# Designing a minibinder against a Microbulbifer response regulator

The target was a response regulator transcription factor from Microbulbifer, possibly a single domain of it.

Target sequence: MQTLMAAPAANVPAQRERCAEGVMAAPHTGPEPLHFSVRELEILARIAAGATSVEIAGQLHISVHTVKNHRKNILRKSGCRNAGQLITRCTVLGLV

Starting binder: PPPKSEREELAEIIAEGALRFHLNGYRRDPSDRPRYRRFFEMLRDKYPGNRRIQALVREFLAQ

Co-folded model of the target and the binder:
Amino acid sequence: MQTLMAAPAANVPAQRERCAEGVMAAPHTGPEPLHFSVRELEILARIAAGATSVEIAGQLHISVHTVKNHRKNILRKSGCRNAGQLITRCTVLGLV
Amino acid sequence: PPPKSEREELAEIIAEGALRFHLNGYRRDPSDRPRYRRFFEMLRDKYPGNRRIQALVREFLAQ
């Protein structure tokens, strides 16, 4: 039940890459080890439970802007394109 | 058994979310059932004490 971004209709077929497996070439290519703080795990867990950024902000008593920045940073750190890919990779890799 | 740490509790919530996310994906396109099955069985085996994960995997396998 996710809201889709209002992107222009691309000439891509109806299927996209499924998020069953991570991208081998990109996800953790930096010099620093990939890890998540307890705060980042708190946000990840709420994302995984289906909470919106607004709901997370209320639950953690921070701004929606701060939550969105955390989500963006977590995705960038992990090399993932979306939350589904992110929570899958965290689970598969045993980061948590 | 040792008590769960905060990180372990969060990990189980994240894993349940990943499971639900992929169950929804499978429902929309079941064409690669073996890949979904391997992932779900890994989660079942990794979290044997988590009743929600066990029930969801059991439901998937019954299909």

Every structure and binding outcome here is a prediction from a computed model, not a measurement.

Step 1. The starting binder served as the first template. The replacement Leu10Gln changed a leucine in its first helix that lay against target Leu41 and Glu42. When it was applied, contact with the target was predicted to weaken, and the template was kept. The variant could not be placed reliably, so its contacts were unknown. A polar amide probably covered the greasy side chain of Leu41 less well than leucine had.

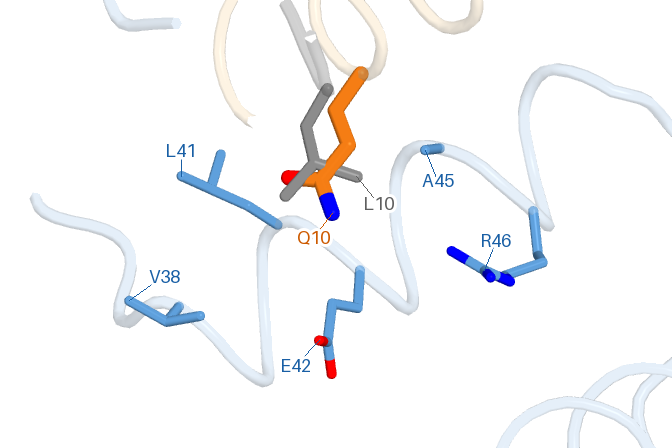
Leu10Gln near target Leu41, Glu42 and Ala45, with the old side chain in gray, the new one in orange and target residues in blue. Throughout, dashed lines are the polar contacts of just the one model drawn; the discussion ignores those that don't recur across predictions.

Step 2. Arg7Gln/Ala15His/Phe21Ile/Met42Phe altered the first two helices. Binder Arg7 had hydrogen-bonded to the backbone of target Phe36 and rested on Leu41, while Ala15 grazed target Thr91, Phe21 met target Cys19 and Gly84, and Met42 met target Val92. Predicted affinity was flagged as down, and the set was dropped. No dependable model of the complex emerged. Losing arginine's reach or the aromatic ring at 21 could have mattered, but the replacements could not be judged separately.

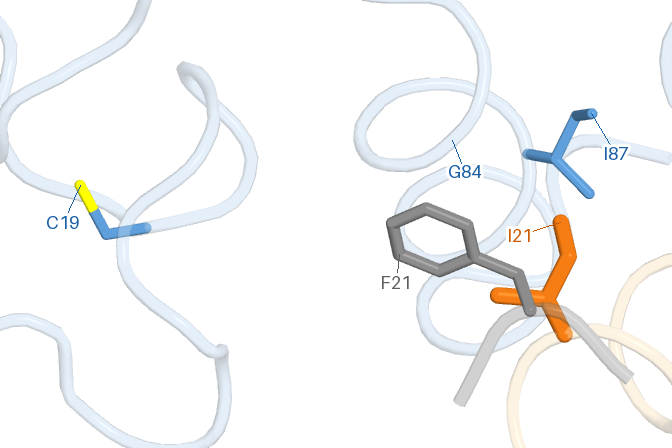
Phe21Ile with target Cys19, Gly84 and Ile87.

Step 3. His22Met replaced a binder histidine that touched target Cys19, Ala20 and Thr88 and formed a hydrogen bond with the threonine. Once methionine was in place, the binder was expected to hold the target far more loosely, so histidine stayed. The binding geometry was uncertain. Methionine is a poor hydrogen-bonding partner, and the likely cost was leaving the Thr88 hydroxyl unsatisfied.

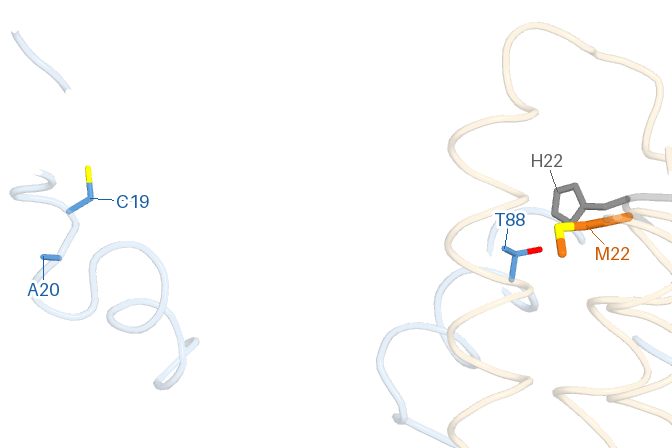
His22Met with target Cys19, Ala20 and Thr88.

Step 4. Ala18His changed a first-helix alanine whose methyl group sat against target Ile87. Swapping in histidine gave a much weaker predicted binder, which was discarded. No convincing arrangement was found for it. An alanine in direct contact often marks a place where two surfaces approach closely, and there was probably no room for an imidazole ring.

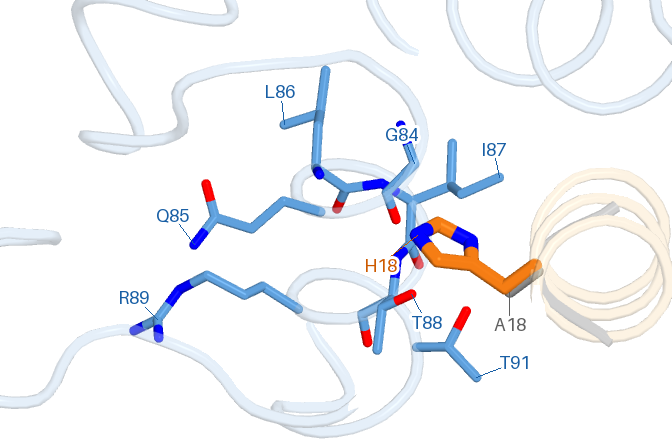
Ala18His laid onto the template's pose, near target Gly84, Ile87, Thr88 and Thr91.

Step 5. Arg7Leu/Phe21Ser/Arg35Glu/Phe39Ile revisited binder positions 7 and 21 and changed two second-helix residues. Arg35 had touched target Ala20 and formed a salt bridge with Glu21, and Phe39 had covered target Thr88 and Val92. The predicted effect on binding was strongly unfavorable, and the template stood. The model offered no trustworthy contacts. The set removed two aromatic rings and the side chain that bonded to target Phe36, and it reversed a charge near target Glu21; any of these could have contributed.

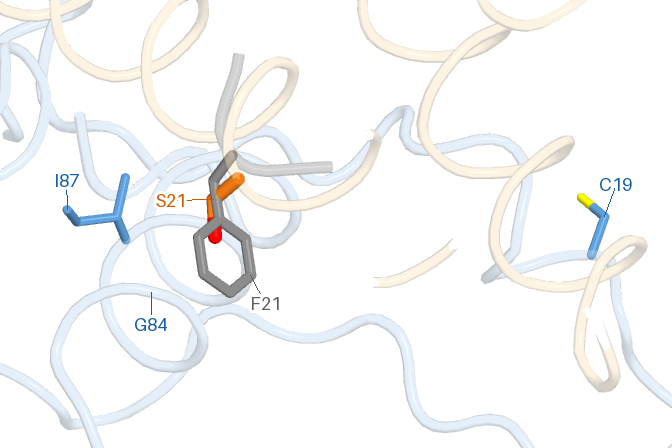
Phe21Ser with target Cys19, Gly84 and Ile87.

Step 6. Leu10Ala/Ala18Val/Phe21Tyr/Phe39Arg changed the binder residues facing, respectively, target Leu41 and Glu42, Ile87, Cys19 and Gly84, and Thr88 and Val92. With these applied, the modelled interaction weakened, and none was retained. The complex was too uncertain to inspect. Alanine may have left a gap at 10, valine may have crowded 18, or arginine may have brought charge onto a largely nonpolar patch. The tyrosine's own effect could not be read.

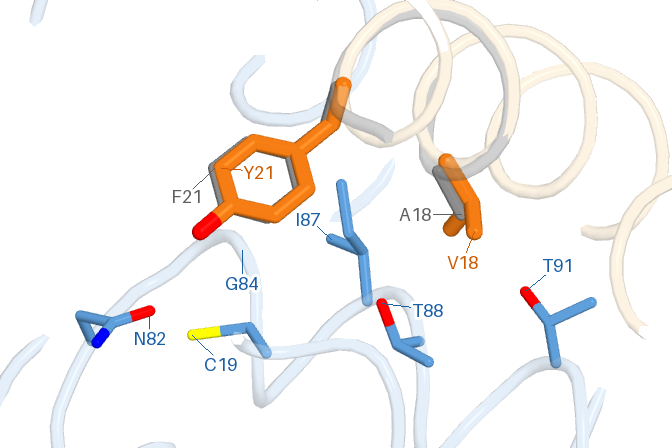
Phe21Tyr and Ala18Val laid onto the template's pose, near target Cys19, Gly84, Ile87 and Thr88.

Step 7. Leu10Pro/Phe21Leu/His22Asn/Glu59Asp combined three first-helix replacements with one in the third helix. The binder's Leu10 had faced target Leu41 and Glu42, its Phe21 and His22 had lined the region around target Cys19, Gly84 and Thr88, and its Glu59 had no lasting contact. Computed affinity fell sharply, and the set was rejected. The variant had no well-defined position on the target. Proline was a natural suspect because it breaks a helix's backbone hydrogen bonding, although it was not tested alone.

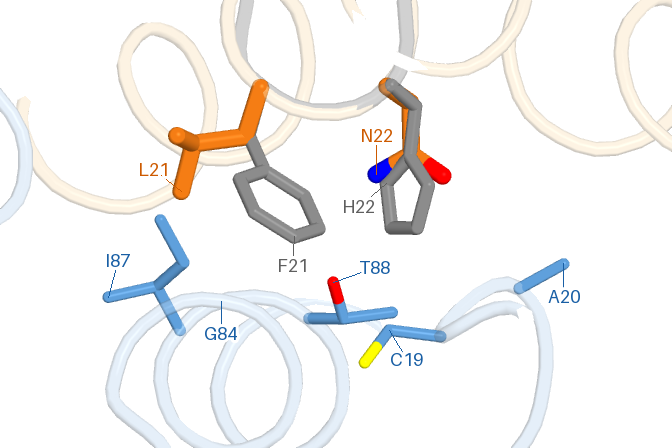
Phe21Leu and His22Asn laid onto the template's pose, near target Cys19, Ala20, Gly84 and Thr88.

Step 8. Leu10Met/Ala11Lys/Arg35Asn changed the binder's leucine beside target Leu41 and Glu42, its alanine against target Val96, and its arginine paired with target Glu21. The resulting variant was predicted to bind more loosely, leaving the template unchanged. Its placement was again unreliable. A long, charged lysine may have fitted badly where a methyl group had met valine, but that remained one possibility among several.

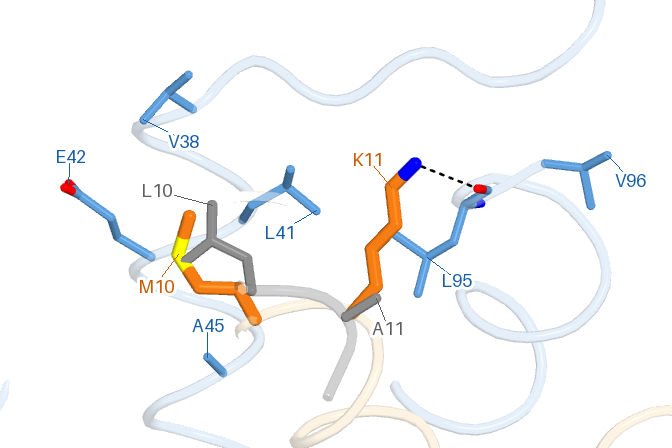
Leu10Met and Ala11Lys with target Leu41, Glu42, Ala45 and Val96.

Step 9. His22Asn was tried alone, replacing the binder histidine that touched target Cys19 and Ala20 and bonded to Thr88. Swapping it in produced a stronger predicted binder, which became the template. Asn22 kept the hydrogen bond to Thr88, touched target Val23 and bonded to its backbone. The binder settled differently, with Phe39 gaining contact with target Thr91 and Lys46 losing its bond to that residue's backbone. A compact amide, able to both donate and accept hydrogen bonds, apparently suited this site better than histidine or methionine. This suggested that the loss in step 7 had come from the accompanying replacements.

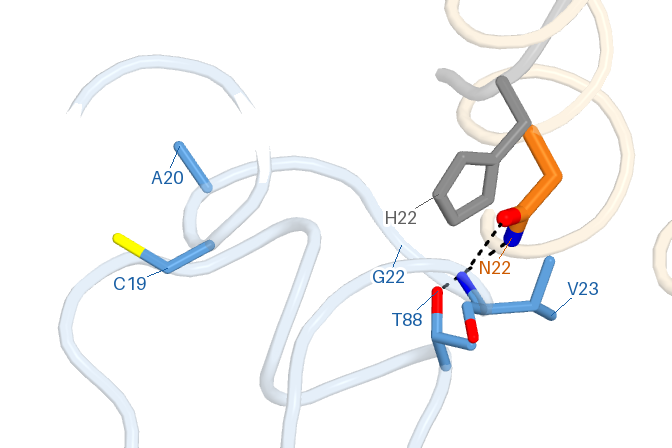
His22Asn with target Ala20, Val23 and Thr88.

Step 10. Glu6Leu/Phe21Tyr/Arg28Tyr/Leu43Phe was built on the new template. Binder Glu6 had sat close to the like-charged target Glu42, Phe21 had touched target Gly22 and Gly84, Arg28 had made no regular contact, and Leu43 had brushed target Thr91. The computed verdict on binding was strongly unfavorable, and the set was abandoned. No reliable complex was available to explain why. Removing a charge repulsion would ordinarily help, so the cost may have lain elsewhere, perhaps in the added bulk at 43.

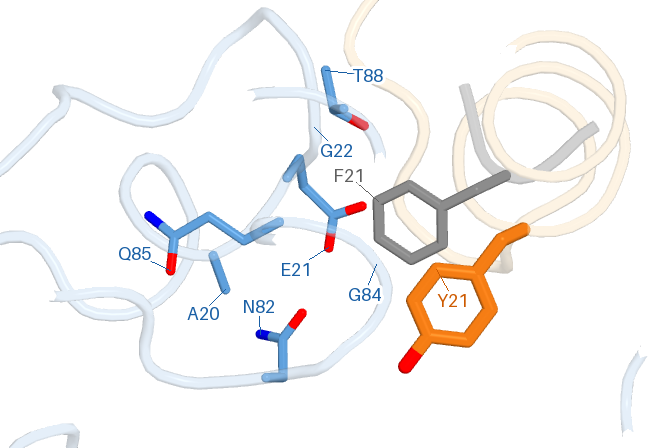
Phe21Tyr laid onto the template's pose, near target Gly22, Gly84 and Thr88.

Step 11. Arg7Leu/Leu10Ile/Asn22Pro/Leu43Ser again changed the light contact between binder Leu43 and target Thr91, along with three first-helix residues. Arg7 had bonded to the backbones of target Phe36 and Val96, Leu10 had met target Leu41, Glu42 and Ala45, and Asn22 had bonded to target Val23 and Thr88. When these were applied, predicted binding weakened greatly, and the template was kept. The variant could not be positioned with any certainty. Neither leucine nor proline could supply the lost side-chain hydrogen bonds, and proline may also have distorted the helix.

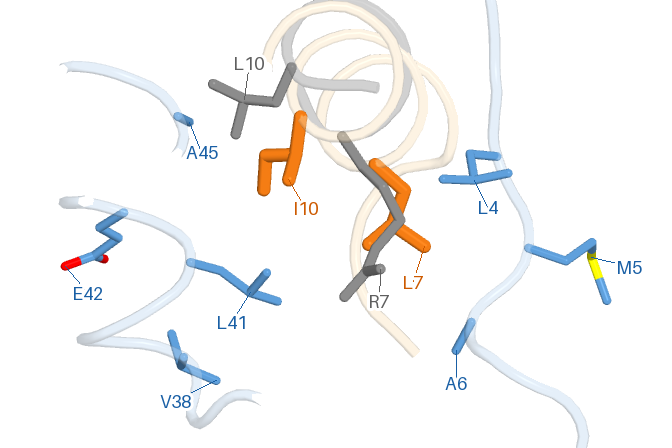
Arg7Leu and Leu10Ile with target Val38, Leu41, Glu42 and Ala45.

Step 12. Glu6Phe/Leu10Met/Arg35Gly changed the binder's glutamate near target Glu42, its leucine against target Leu41, Glu42 and Ala45, and its arginine, which by now lay against target Val23 and Met24. Predicted affinity went up, and all three entered the template. In the readjusted complex, Phe6 spread over target Val38, Leu41 and Glu42, Met10 retained only Leu41, and Gly35 had no persistent contact. Binder Ile14 also reached target Ala48. Exchanging a repelling charge for a broad nonpolar surface at 6 was the most plausible benefit, though it was not isolated. Both Met10 and a nonpolar residue at 6 had appeared in losing sets, so context evidently mattered.

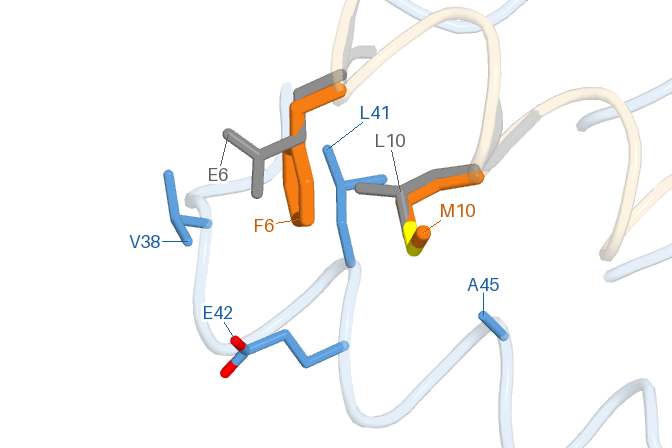
Leu10Met and Glu6Phe with target Val38, Leu41, Glu42 and Ala45, the old binder laid onto the new pose.

Step 13. Phe21Met/Arg38Tyr/Phe39Leu replaced binder Phe21, which touched target Gly84, Arg38, which had no stable contact, and Phe39, which covered target Ala14, Thr88, Thr91 and Val92. With the set in place, the binder was expected to bind more loosely, and it was not carried forward. Met21 touched target Gly84 and Ile87, and Tyr38 found no steady partner. Leu39 only skimmed target Cys19, Thr88 and Val92, and as the binder moved, Arg7 lost its bond to target Val96. The thinner coverage at 39 was a likely cause, consistent with the earlier losing sets that removed this ring.

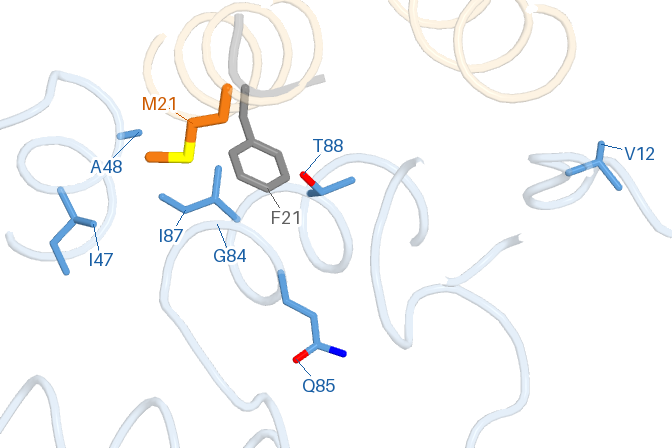
Phe21Met with target Gly84, Ile87 and Thr88.

Step 14. Phe21Tyr/Asn24Arg/Lys46Arg/Leu56Ile involved all three binder helices. Phe21 had rested on target Gly84 and Lys46 had just reached target Thr91, while Asn24 and Leu56 had no consistent contact. Swapping in the set yielded a stronger predicted binder and a new template. Tyr21 stayed on Gly84, Arg46 hydrogen-bonded to the Thr91 backbone, and Arg24 and Ile56 remained unengaged. The binder shifted, bringing Ala11 against target Val96 and Met42 against target Thr91, while Arg7 gave up its bond to Val96. Arginine's long reach may have helped at 46, but credit could not be assigned from this set alone.

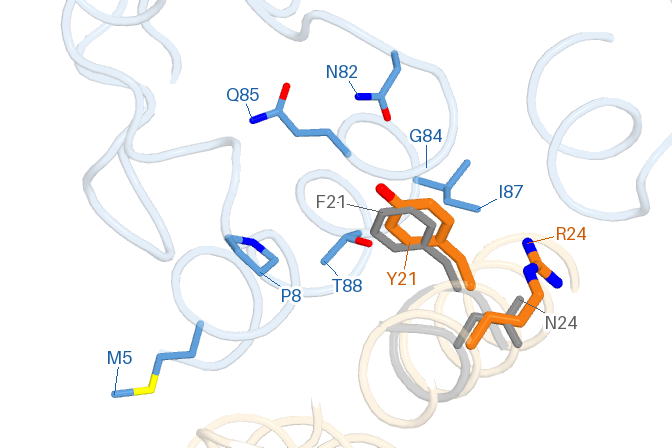
Phe21Tyr and Asn24Arg with target Asn82, Gly84, Gln85 and Thr88.

Step 15. Ile14Phe replaced a first-helix residue nestled among target Leu44, Ala45, Ala48 and Ile87. Its effect on binding was computed to be strongly unfavorable, so isoleucine stayed. Phe14 kept those neighbors, added target Cys90 and Val96, and bonded through its backbone to target Thr91. Binder Met10, Ile13 and Ala18 also gained contacts. However, binder Phe6 lost target Val38, and Arg7 lost both its bond to target Phe36 and its contact with Leu41. The larger ring seemed to have levered the start of the helix out of place, showing that extra contacts need not mean a better fit.

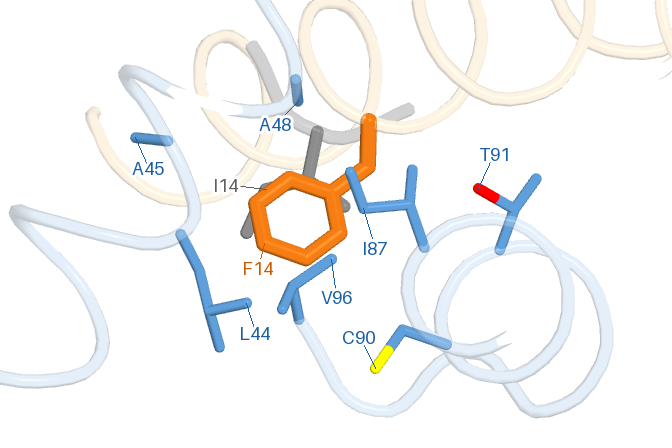
Ile14Phe with target Leu44, Ala45, Ala48, Ile87, Cys90 and Val96.

Step 16. Gly17His added a side chain where the binder's first helix had only lightly met target Ala48 and Ile87. When it was applied, the interaction was predicted to weaken, and glycine was retained. His17 touched target Ala48 and Ala49 and bonded to the Ala48 backbone. Meanwhile binder Ala11 parted from target Val96, and Ile13 from target Ala45. Glycine probably allowed a close approach that was worth more than the new hydrogen bond.

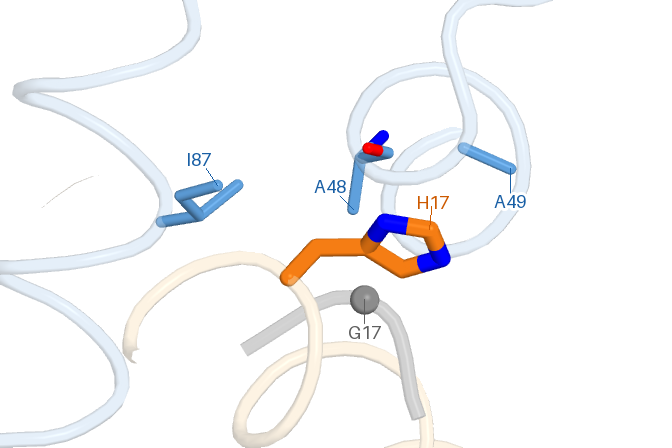
Gly17His with target Ala48, Ala49 and Ile87.

Step 17. Ile14Leu/Gly17Leu/Arg38Tyr changed the binder's isoleucine among target Leu44, Ala45, Ala48 and Ile87, its glycine near the last two of these, and an arginine with no regular contact. Predicted affinity dropped steeply, and the template was left alone. No credible structure of the complex resulted. Crowding at 17 would agree with the previous step, although leucine's different branching at 14 could also have spoiled the fit.

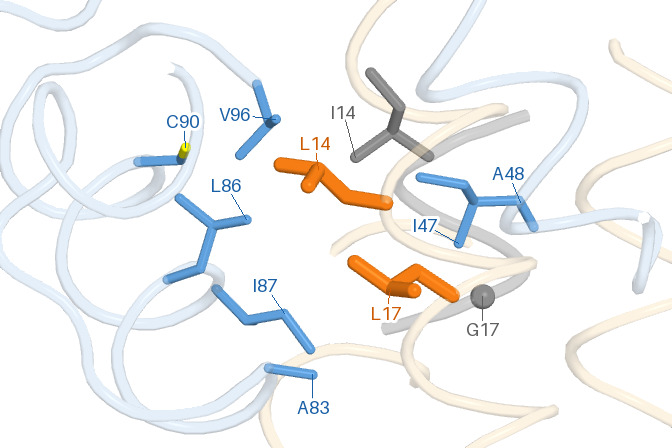
Ile14Leu and Gly17Leu with target Ala48, Ile87, Cys90 and Val96.

Step 18. Tyr21Phe removed the hydroxyl from the binder ring lying on target Gly84. Once it was gone, the binder was predicted to bind more loosely, so tyrosine stayed. Phe21 still touched Gly84, but the complex rearranged. Binder Arg7 bonded to the backbone of target Val96, Asn22 bonded to that of target Ala20, and Phe39 touched Ala20, while Ala11 lost target Val96 and Met42 lost target Val92. This isolated a preference for tyrosine in this template, although it had not rescued the sets in steps 6 and 10. The hydroxyl had no evident partner, so the contacts did not fully explain its advantage.

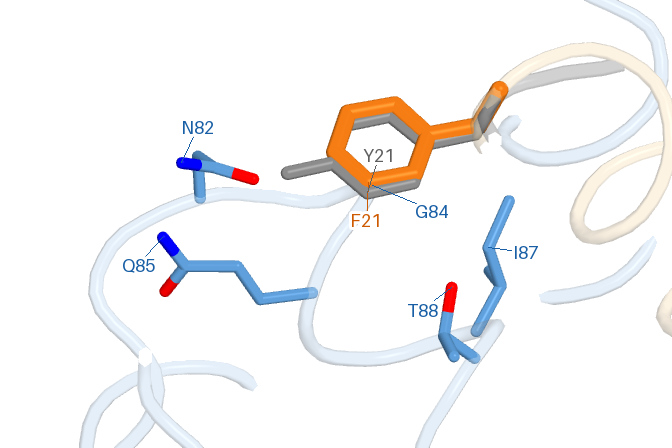
Tyr21Phe with target Asn82, Gly84, Gln85 and Ile87, the old binder laid onto the new pose.

The best design was the template from step 14, carrying Glu6Phe/Leu10Met/Phe21Tyr/His22Asn/Asn24Arg/Arg35Gly/Lys46Arg/Leu56Ile. It was predicted to bind far better than the starting binder, and its interface was modelled with confidence.

Final binder: PPPKSFREEMAEIIAEGALRYNLRGYRRDPSDRPGYRRFFEMLRDRYPGNRRIQAIVREFLAQ

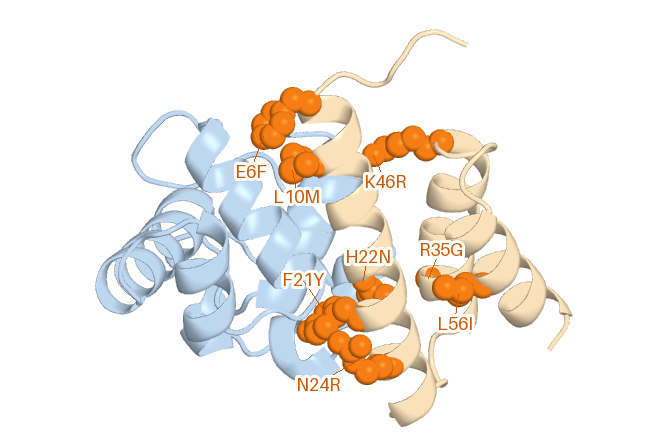
The whole final complex, with the target in pale blue, the binder in pale orange and the side chains that differ from the start as orange spheres.

Overall, the predictions favored a closely fitted, mostly nonpolar first helix. Binder Phe6 and Met10 covered the target's Val38, Leu41 and Glu42 patch, Ile13 met target Ala45, and Ile14 filled the hollow formed by target Leu44, Ala45, Ala48 and Ile87. Small residues were favored at binder positions 11, 17 and 18, facing target Val96, Ala48 and Ile87, and tyrosine at 21 over target Gly84. On the second helix, aromatic Phe39 together with Met42 and Leu43 covered target Thr88, Thr91 and Val92.

The favored polar residues had specific hydrogen-bonding partners: binder Arg7 with the backbone of target Phe36, Asn22 with target Thr88, and Arg46 with the backbone of target Thr91. Single replacements argued against glutamine at binder position 10, phenylalanine at 14, histidine at 17 or 18, and methionine at 22. Less directly, the combined sets argued against proline in the first helix, losing Arg7 or Phe39, and keeping a negative charge beside target Glu42.